Designing a minibinder against a Pseudomonas DUF1652 protein

The target is a DUF1652 domain-containing protein from Pseudomonas, possibly just one domain of it: MISDLEIKHVLETAFLPDRCACSLDPYGSITVQIYDQRSGKLLLTVAGISRVEVASSRSIANLVGQIREEIRLREIVDVRNSGARQK

The starting binder is: GRRRRYRRVMILELDIGGRRASFEVFVDDDGNVEARPIDPDNPAAPEAAPLVQEIIRESAAALRRRPPHRDRRVSYNFPAAQ

This is the structural model for those sequences.
């Protein structure tokens, strides 16, 4: 059984060099916040993560992959919209 | 049509320079991914809507595969427009 401390540690190290803050609600939901390593600004918050999504190493890996994809998508959208704003 | 079956897959929030707007994201029976503002009177919603459309377009294949998740919320933070 994976403890809350282990879940928090795994998630908080999964997105390096970007910083991740992981909060576990005692009533079962999990929130992950991703901060840009350079600026320190908040990039992404994922809330309402269920305990089944972190119940095993495989489920955690799937969740990490989903969040990494969301980070990449945010960056793509930001670059497109930065270009439009600067022109 | 009259067939309005859909599943909500997340709430998507955009925070643009501190101005926040939230959208319900759902997938219908035909596989269309749509977003609706939760508060249509929020003045930040028109500003956020084009970015929301980009996000759901780029995510559509993944969102179609996701199960319903009433509690999932994803918030994207972007810098203020110039």
């Amino acid at each position: 059984m994976i403890s809350d401390l282990e879940i928090k540690h795994v998630l908080e190290t999964a997105f390096l060099p970007d910083r991740c803050a992981c909060s576990l609600d005692p009533y079962g939901s999990i929130t992950v916040q991703i901060y840009d390593q350079r600026s320190g600004k908040l990039l992404l918050t994922v809330a309402g993560i269920s305990r089944v999504e972190v119940a095993s190493s495989r489920s955690i890996a799937n969740l990490v992959g989903q969040i990494r994809e969301e980070i990449r998508l945010r960056e793509i959208v930001d670059v497109r919209n930065s270009g439009a704003r600067q022109k | 049509g009259r067939r309005r079956r859909y599943r909500r897959v997340m709430i998507l929030e955009l925070d643009i320079g501190g101005r926040r707007a939230s959208f319900e994201v759902f997938v219908d029976d035909d596989g269309n991914v749509e977003a609706r503002p939760i508060d249509p009177d929020n003045p930040a919603a028109p500003e956020a809507a084009p970015l929301v459309q980009e996000i759901i377009r780029e995510s559509a294949a993944a969102l179609r595969r996701r199960p319903p998740h009433r509690d999932r919320r994803v918030s994207y933070n972007f810098p203020a427009a110039q």

All structures and binding effects here are computed predictions, and none has been measured.

What happens when the binder's loop residue Arg72 goes to Leu and its strand residue Phe78 to His? Computed binding goes down sharply, leaving no reliable pose, and the starting design remains the parent sequence. Arg72 had a salt bridge with target Glu53, and Phe78 lay against target Arg74, Val77 and Asp78. Leucine cannot form that bridge and histidine is more polar, so either edit could be responsible.

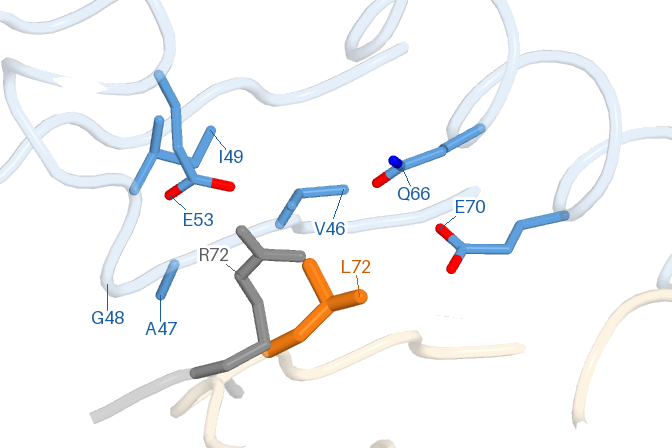
Arg72 to Leu near target Glu53 and Gln66, with the old side chain gray, the new one orange and target residues blue. Throughout, dashed lines are the polar contacts of just the one model drawn; the discussion ignores those that don't recur across predictions.

How does the binder respond to Glu58 to Asp in its helix and Arg73 to Asn in its strand? The modelled interface deteriorates greatly, and both edits are dropped. Asp58 keeps the salt bridge to target Arg80 but, being shorter, loses touch with target Leu73. Asn73 retains the backbone hydrogen bond to target Ala47. The lost packing may matter, though it hardly explains so large a fall.

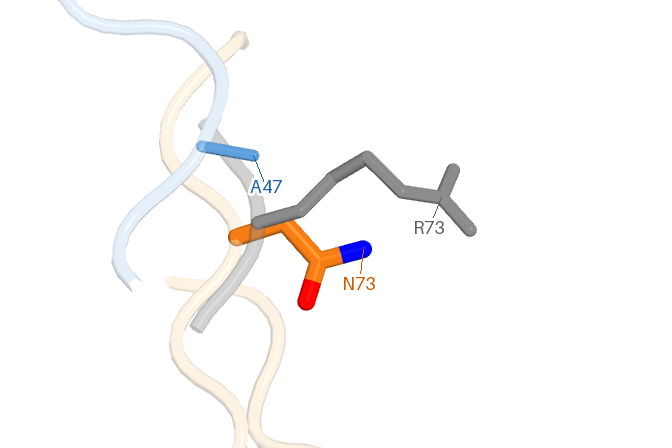
Arg73 to Asn beside target Ala47.

What about Arg72 to Gln in the loop, with Tyr76 to Arg and Phe78 to Gln in the strand? This step is computed to be very unfavorable and is discarded, with no dependable binding mode. Tyr76 had rested against target Leu44 and Arg74. Replacing both aromatic rings with polar side chains probably strips away hydrophobic contact, while Gln72 lacks the charge to pair with target Glu53.

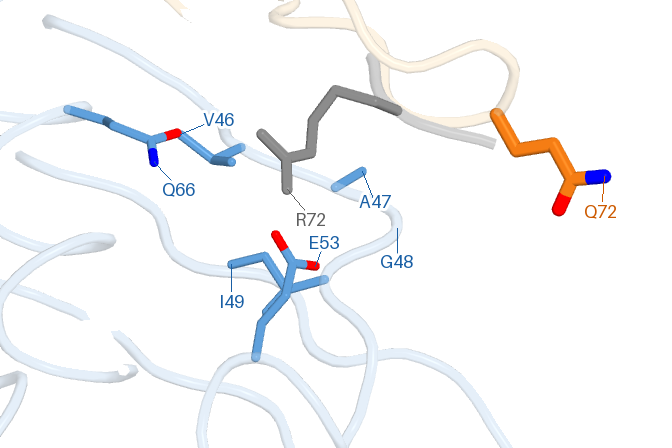
Arg72 to Gln near target Glu53 and Gln66.

Where do the strand edits Ser75 to Asn and Asn77 to Asp lead? Computed binding goes down, so the parent sequence stands. The backbone hydrogen bonds to target Thr45, Leu43 and Arg74 survive, but Asp77 gives up the packing against target Leu42 and Leu43, perhaps because a charge suits leucines poorly. Binder Arg66 also loses its salt bridge to target Glu70, and new contacts from binder His69 and Val74 do not compensate.

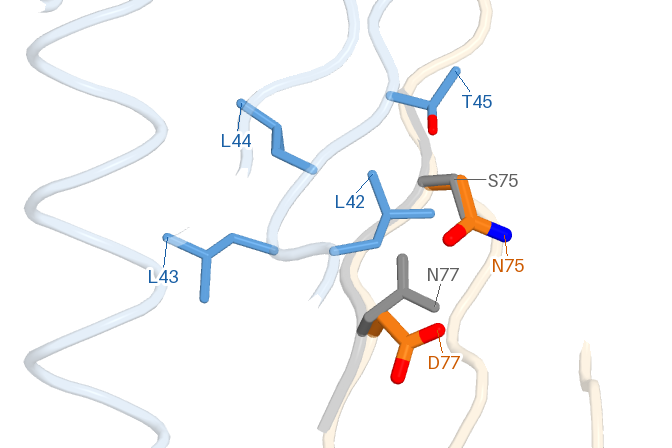
Ser75 to Asn and Asn77 to Asp along target Leu42 to Thr45.

What follows from Arg57 to Phe in the helix, Arg72 to Lys in the loop and Arg73 to Trp in the strand? The modelled interface deteriorates, and none is kept. Phe57 removes a positive charge near target Arg80 but finds no lasting partner. Lys72 still pairs with target Glu53, and Trp73 adds contact with target Thr45 and Ala47. These changes look harmless or helpful, so the contacts leave the decline unexplained.

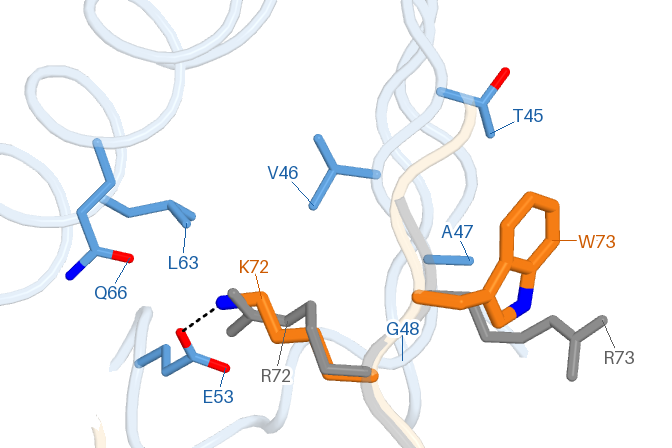
Arg72 to Lys and Arg73 to Trp near target Thr45, Ala47 and Glu53.

How does Ile55 to Leu in the helix fare alongside Val74 to Asp and Ser75 to Asn in the strand? Computed binding goes down steeply, no convincing complex emerges, and the edits are rejected. Ile55 only grazed target Leu73 and Val77, whereas binder Val74 sat against target Glu70. An aspartate there would put like charges together, making it a plausible but unproven culprit.

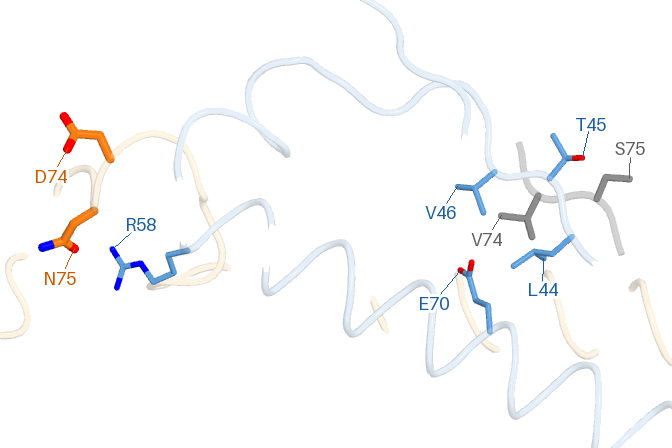
Val74 to Asp and Ser75 to Asn, overlaid on the parent's pose near target Thr45 and Glu70.

What is the effect of Glu54 to Ile in the helix and Arg72 to Val in the loop? The pair is computed to be unfavorable and is set aside. Ile54 makes firmer contact with target Val77 and Arg80, but Val72 merely brushes the target and forfeits the Glu53 salt bridge. Binder Arg70 takes over that pairing, apparently without making up the loss.

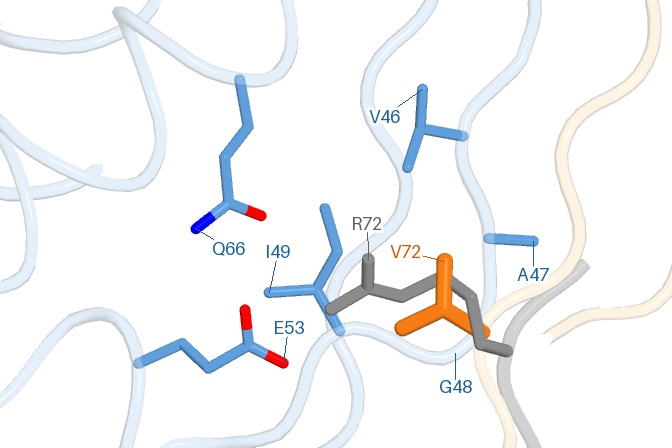
Arg72 to Val near target Val46 and Glu53.

What comes of Arg66 to Asn in the loop and Arg73 to Tyr in the strand? Computed binding goes up, and this variant becomes the parent sequence. Asn66 trades the salt bridge to target Glu70 for hydrogen bonds with target Asn62 and Gln66, amides well matched to its own. Tyr73 keeps the backbone bond to target Ala47 and lays its ring against that residue. Binder His69 also gains contact with target Glu53. Either edit may carry the benefit.

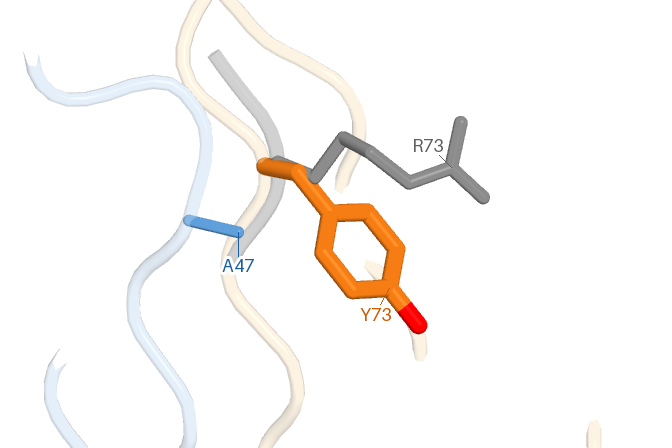
Arg73 to Tyr beside target Ala47.

How do Pro68 to Ile in the loop and Val74 to Glu in the strand turn out? The modelled interface deteriorates severely, with no trustworthy placement, and neither edit stays. Pro68 had only glancing contact with target Glu53 and Gln66 but may have stiffened the loop. Glu74 again brings an acid to a position facing target Glu70, where repulsion is likely.

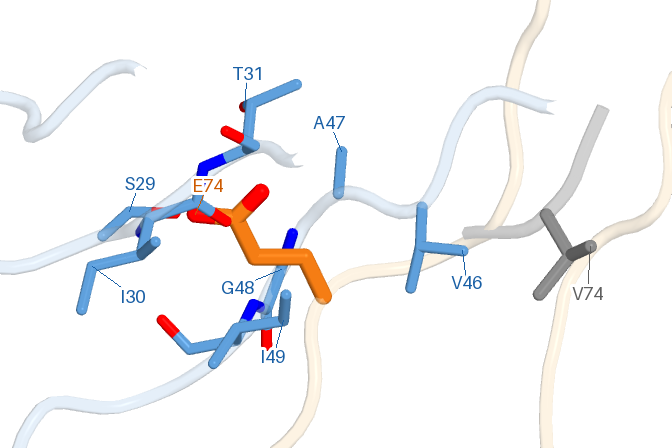
Val74 to Glu, overlaid on the parent's pose near target Val46 and Ala47.

What if Ser59 goes to Ala in the helix, and Ser75 to Ala and Phe78 to Lys in the strand? The combination is computed to be highly unfavorable and is abandoned, its pose uncertain. Ser59 scarcely reached target Leu73, and Ser75 bound target Thr45 through backbone atoms that alanine shares. Suspicion therefore falls on Lys78, which would bring a positive charge toward target Arg74 and the nonpolar Val77.

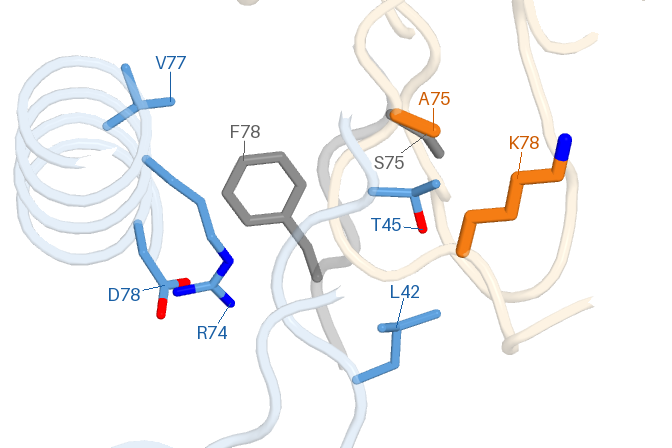
Ser75 to Ala and Phe78 to Lys, overlaid on the parent's pose near target Thr45, Arg74 and Val77.

What do the helix edits Ser59 to Asp and Ala62 to Pro do? Computed binding goes down, leaving the parent sequence in place. Asp59 touches target Leu73 but sits close to the like-charged Glu70. Pro62 loses alanine's faint contact with target Glu69 and may distort the helix. Binder Asn66 also loses hydrogen bonds to target Asn62 and Gln66, and binder Val74 parts from target Glu70.

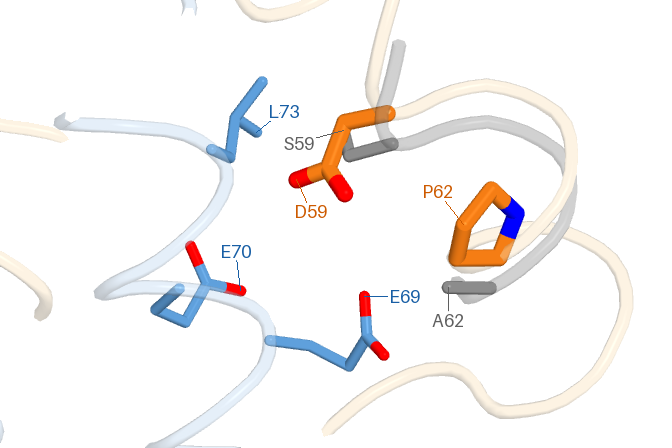
Ser59 to Asp and Ala62 to Pro near target Glu69, Glu70 and Leu73.

How does the strand take Ser75 to Arg and Phe78 to Leu? The modelled interface improves, and both edits enter the parent sequence. Arg75 keeps the backbone bond to target Thr45, and Leu78 meets target Arg74, Val77 and Asp78 just as phenylalanine did. The unchanged contacts do not explain the gain, but they suggest that position 78 needs no aromatic ring.

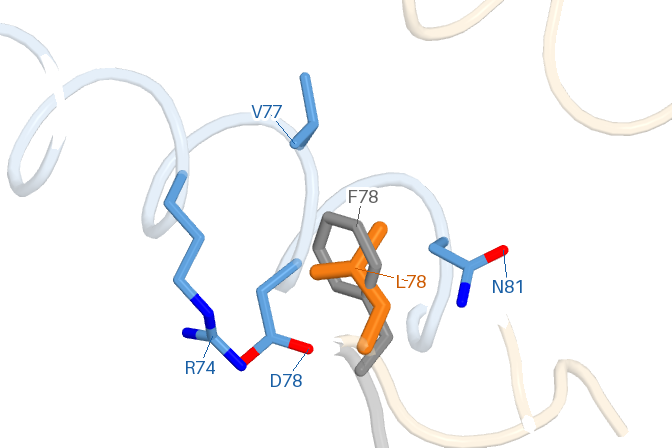
Phe78 to Leu near target Arg74, Val77 and Asp78.

What results from Asn66 to Arg in the loop, with Tyr73 to Arg and Leu78 to Tyr in the strand? This step is computed to be unfavorable and is not kept. Arg66 regains target Glu70 at the cost of the bonds to Asn62 and Gln66, Arg73 loses side-chain contact with target Ala47, and binder His69 leaves target Glu53. Tyr78 keeps its packing and adds a hydrogen bond to the target Arg74 backbone. Undoing the earlier pair of edits probably accounts for the decline.

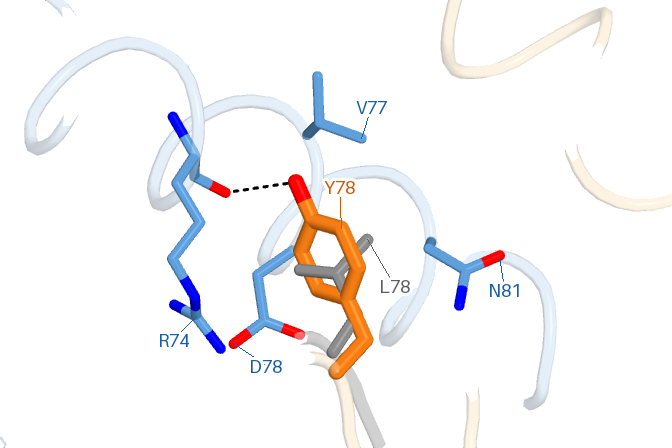
Leu78 to Tyr near target Arg74, Val77 and Asp78.

What about Glu54 to Asn in the helix, with Asn66 to Asp and Arg72 to Leu in the loop? Computed binding goes down markedly, and all are discarded. In the parent sequence, Glu54 now has a salt bridge with target Arg80, which Asn54 reduces to a hydrogen bond. Asp66 loses its hold on target Asn62 and Gln66. Leu72 still touches target Val46 but cannot bond to Glu53 or Gln66. These polar losses likely add up.

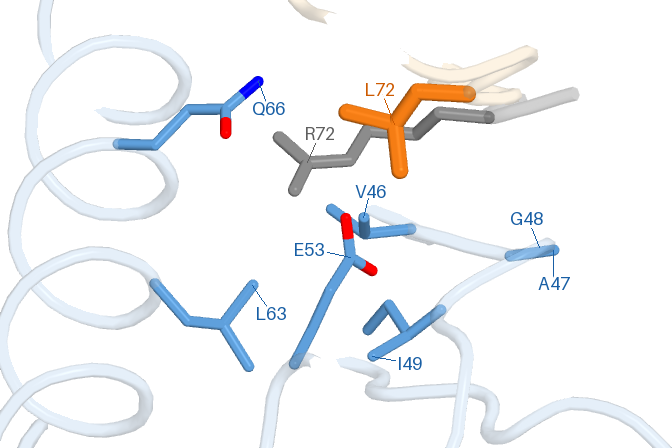
Arg72 to Leu near target Val46, Glu53 and Gln66.

Where do Glu58 to Leu and Ala62 to Arg in the helix, plus Asp71 to Gly in the loop, take the design? Computed binding goes up, giving a new parent sequence. Leu58 reaches target Ile76 as well as Leu73, a natural hydrophobic match. Arg62 lies against target Glu69, where alanine had no stable contact. Gly71, like the aspartate, only skims target Ala47 and Gly48. The broader helix contact may explain the gain, though no edit is isolated.

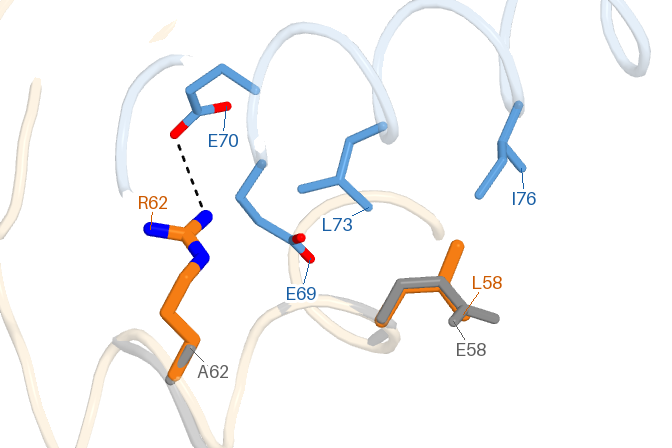
Glu58 to Leu and Ala62 to Arg near target Glu69, Leu73 and Ile76.

What happens with Leu51 to Ile in the helix, Leu78 to Ile in the strand and Ala81 to Asn in the tail? Computed binding holds about level, and the parent sequence stays. Position 51 shifts from target Asn81 to Val77, while Ile78 leaves target Arg74, Val77 and Asp78 for Asn81. The binder's new Asn81 touches target Arg85. The gains and losses seem to cancel.

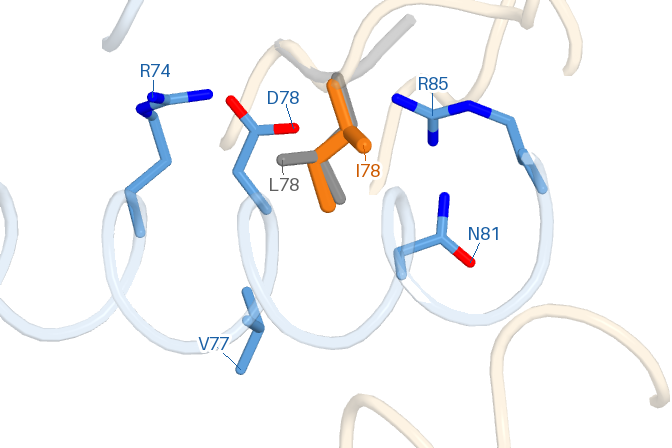
Leu78 to Ile near target Val77 and Asn81.

How do Arg62 to Leu in the helix and Tyr73 to Phe in the strand compare? The modelled interface is about as good as before, and neither is adopted. Leu62 still touches target Glu69, and Phe73 keeps the backbone bond and packing with target Ala47. The arginine's charge and the tyrosine's hydroxyl both appear dispensable.

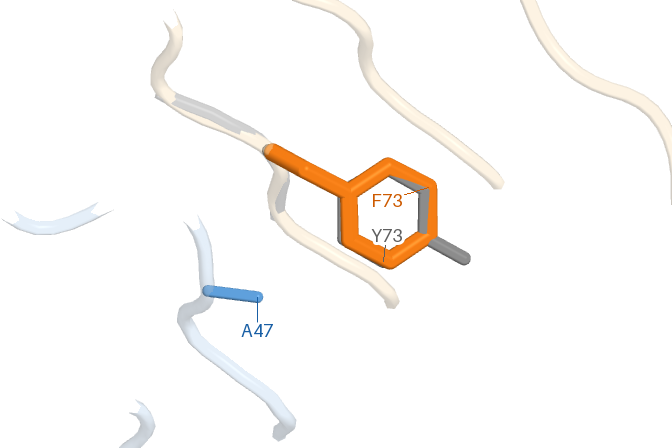
Tyr73 to Phe beside target Ala47.

What is the outcome of the helix edits Glu54 to Arg and Arg62 to Phe? The pair is computed to be roughly neutral and is not carried forward. Arg54 gives up the salt bridge to target Arg80 and leans on Val77. Phe62 covers target Gln66 as well as Glu69, and binder Pro79 gains contact with target Asp78 and Arg80. This extra packing may offset the lost bridge.

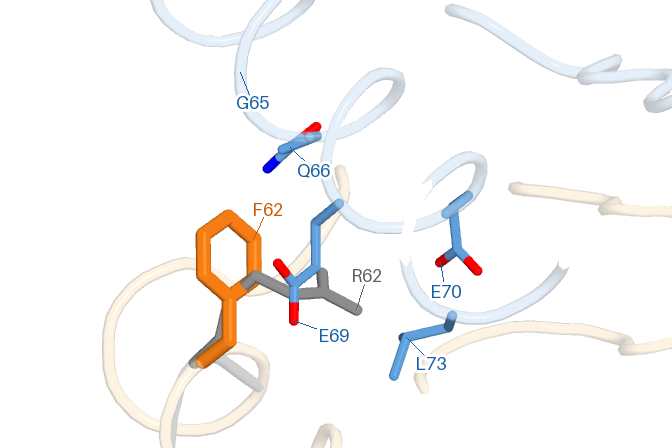
Arg62 to Phe near target Gln66 and Glu69.

What follows from Tyr76 to His in the strand and Ala80 to Val in the tail? Computed binding hardly moves, so the parent sequence is retained. His76 keeps tyrosine's hydrogen bond to target Glu70 and its packing with Leu44, Leu73 and Arg74, but no longer packs against Glu70 or Val77. Val80, like alanine, only grazes target Asn81. A smaller polar ring seems adequate at 76.

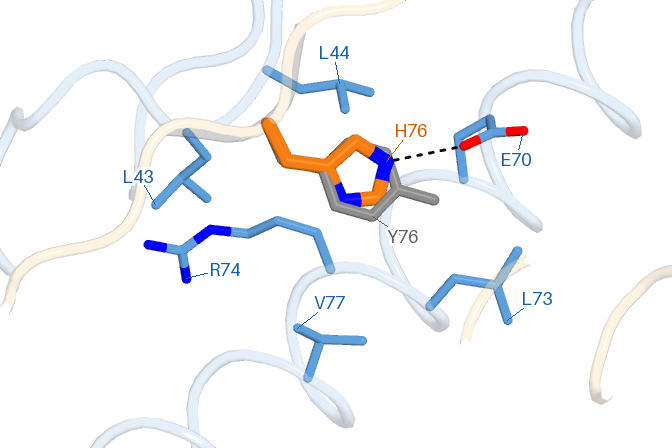
Tyr76 to His near target Leu44, Glu70, Leu73 and Arg74.

The best design overall carries Leu58, Arg62, Asn66, Gly71, Tyr73, Arg75 and Leu78. Its computed binding is far above the start's, with a confidently modelled interface: GRRRRYRRVMILELDIGGRRASFEVFVDDDGNVEARPIDPDNPAAPEAAPLVQEIIRLSAARLRRNPPHRGRYVRYNLPAAQ

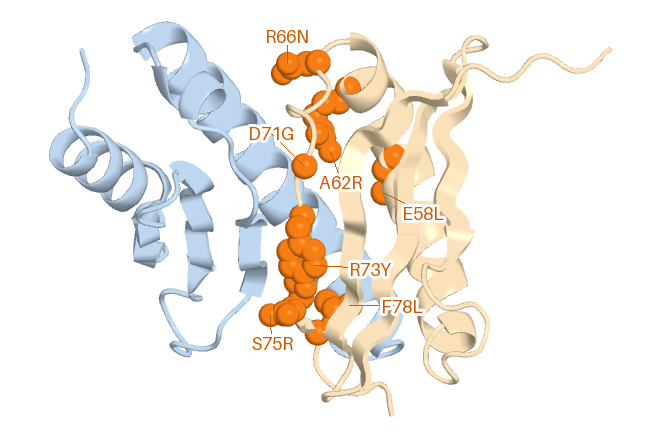
The final complex, with the target pale blue, the binder pale orange and side chains that differ from the start as orange spheres.

The predictions favor a binder strand that pairs through positions 73, 75 and 77 with the backbone of target Ala47, Thr45 and Leu43. Along it they favor Tyr or Phe at 73, Val at 74, a hydrogen-bonding ring at 76 facing target Glu70, Asn at 77 and an aliphatic residue at 78 near target Val77. In the loop, they favor Asn66 for target Asn62 and Gln66, and Arg72 for target Glu53. In the helix, they favor Leu58 against target Leu73 and Ile76, and a large side chain at 62 over target Glu69. Because edits came in groups, each preference is an inference. The same caution applies to what the predictions disfavor: acids at 59, 66, 74 or 77, proline at 62, an uncharged residue at 72, and His, Gln or Lys at 78.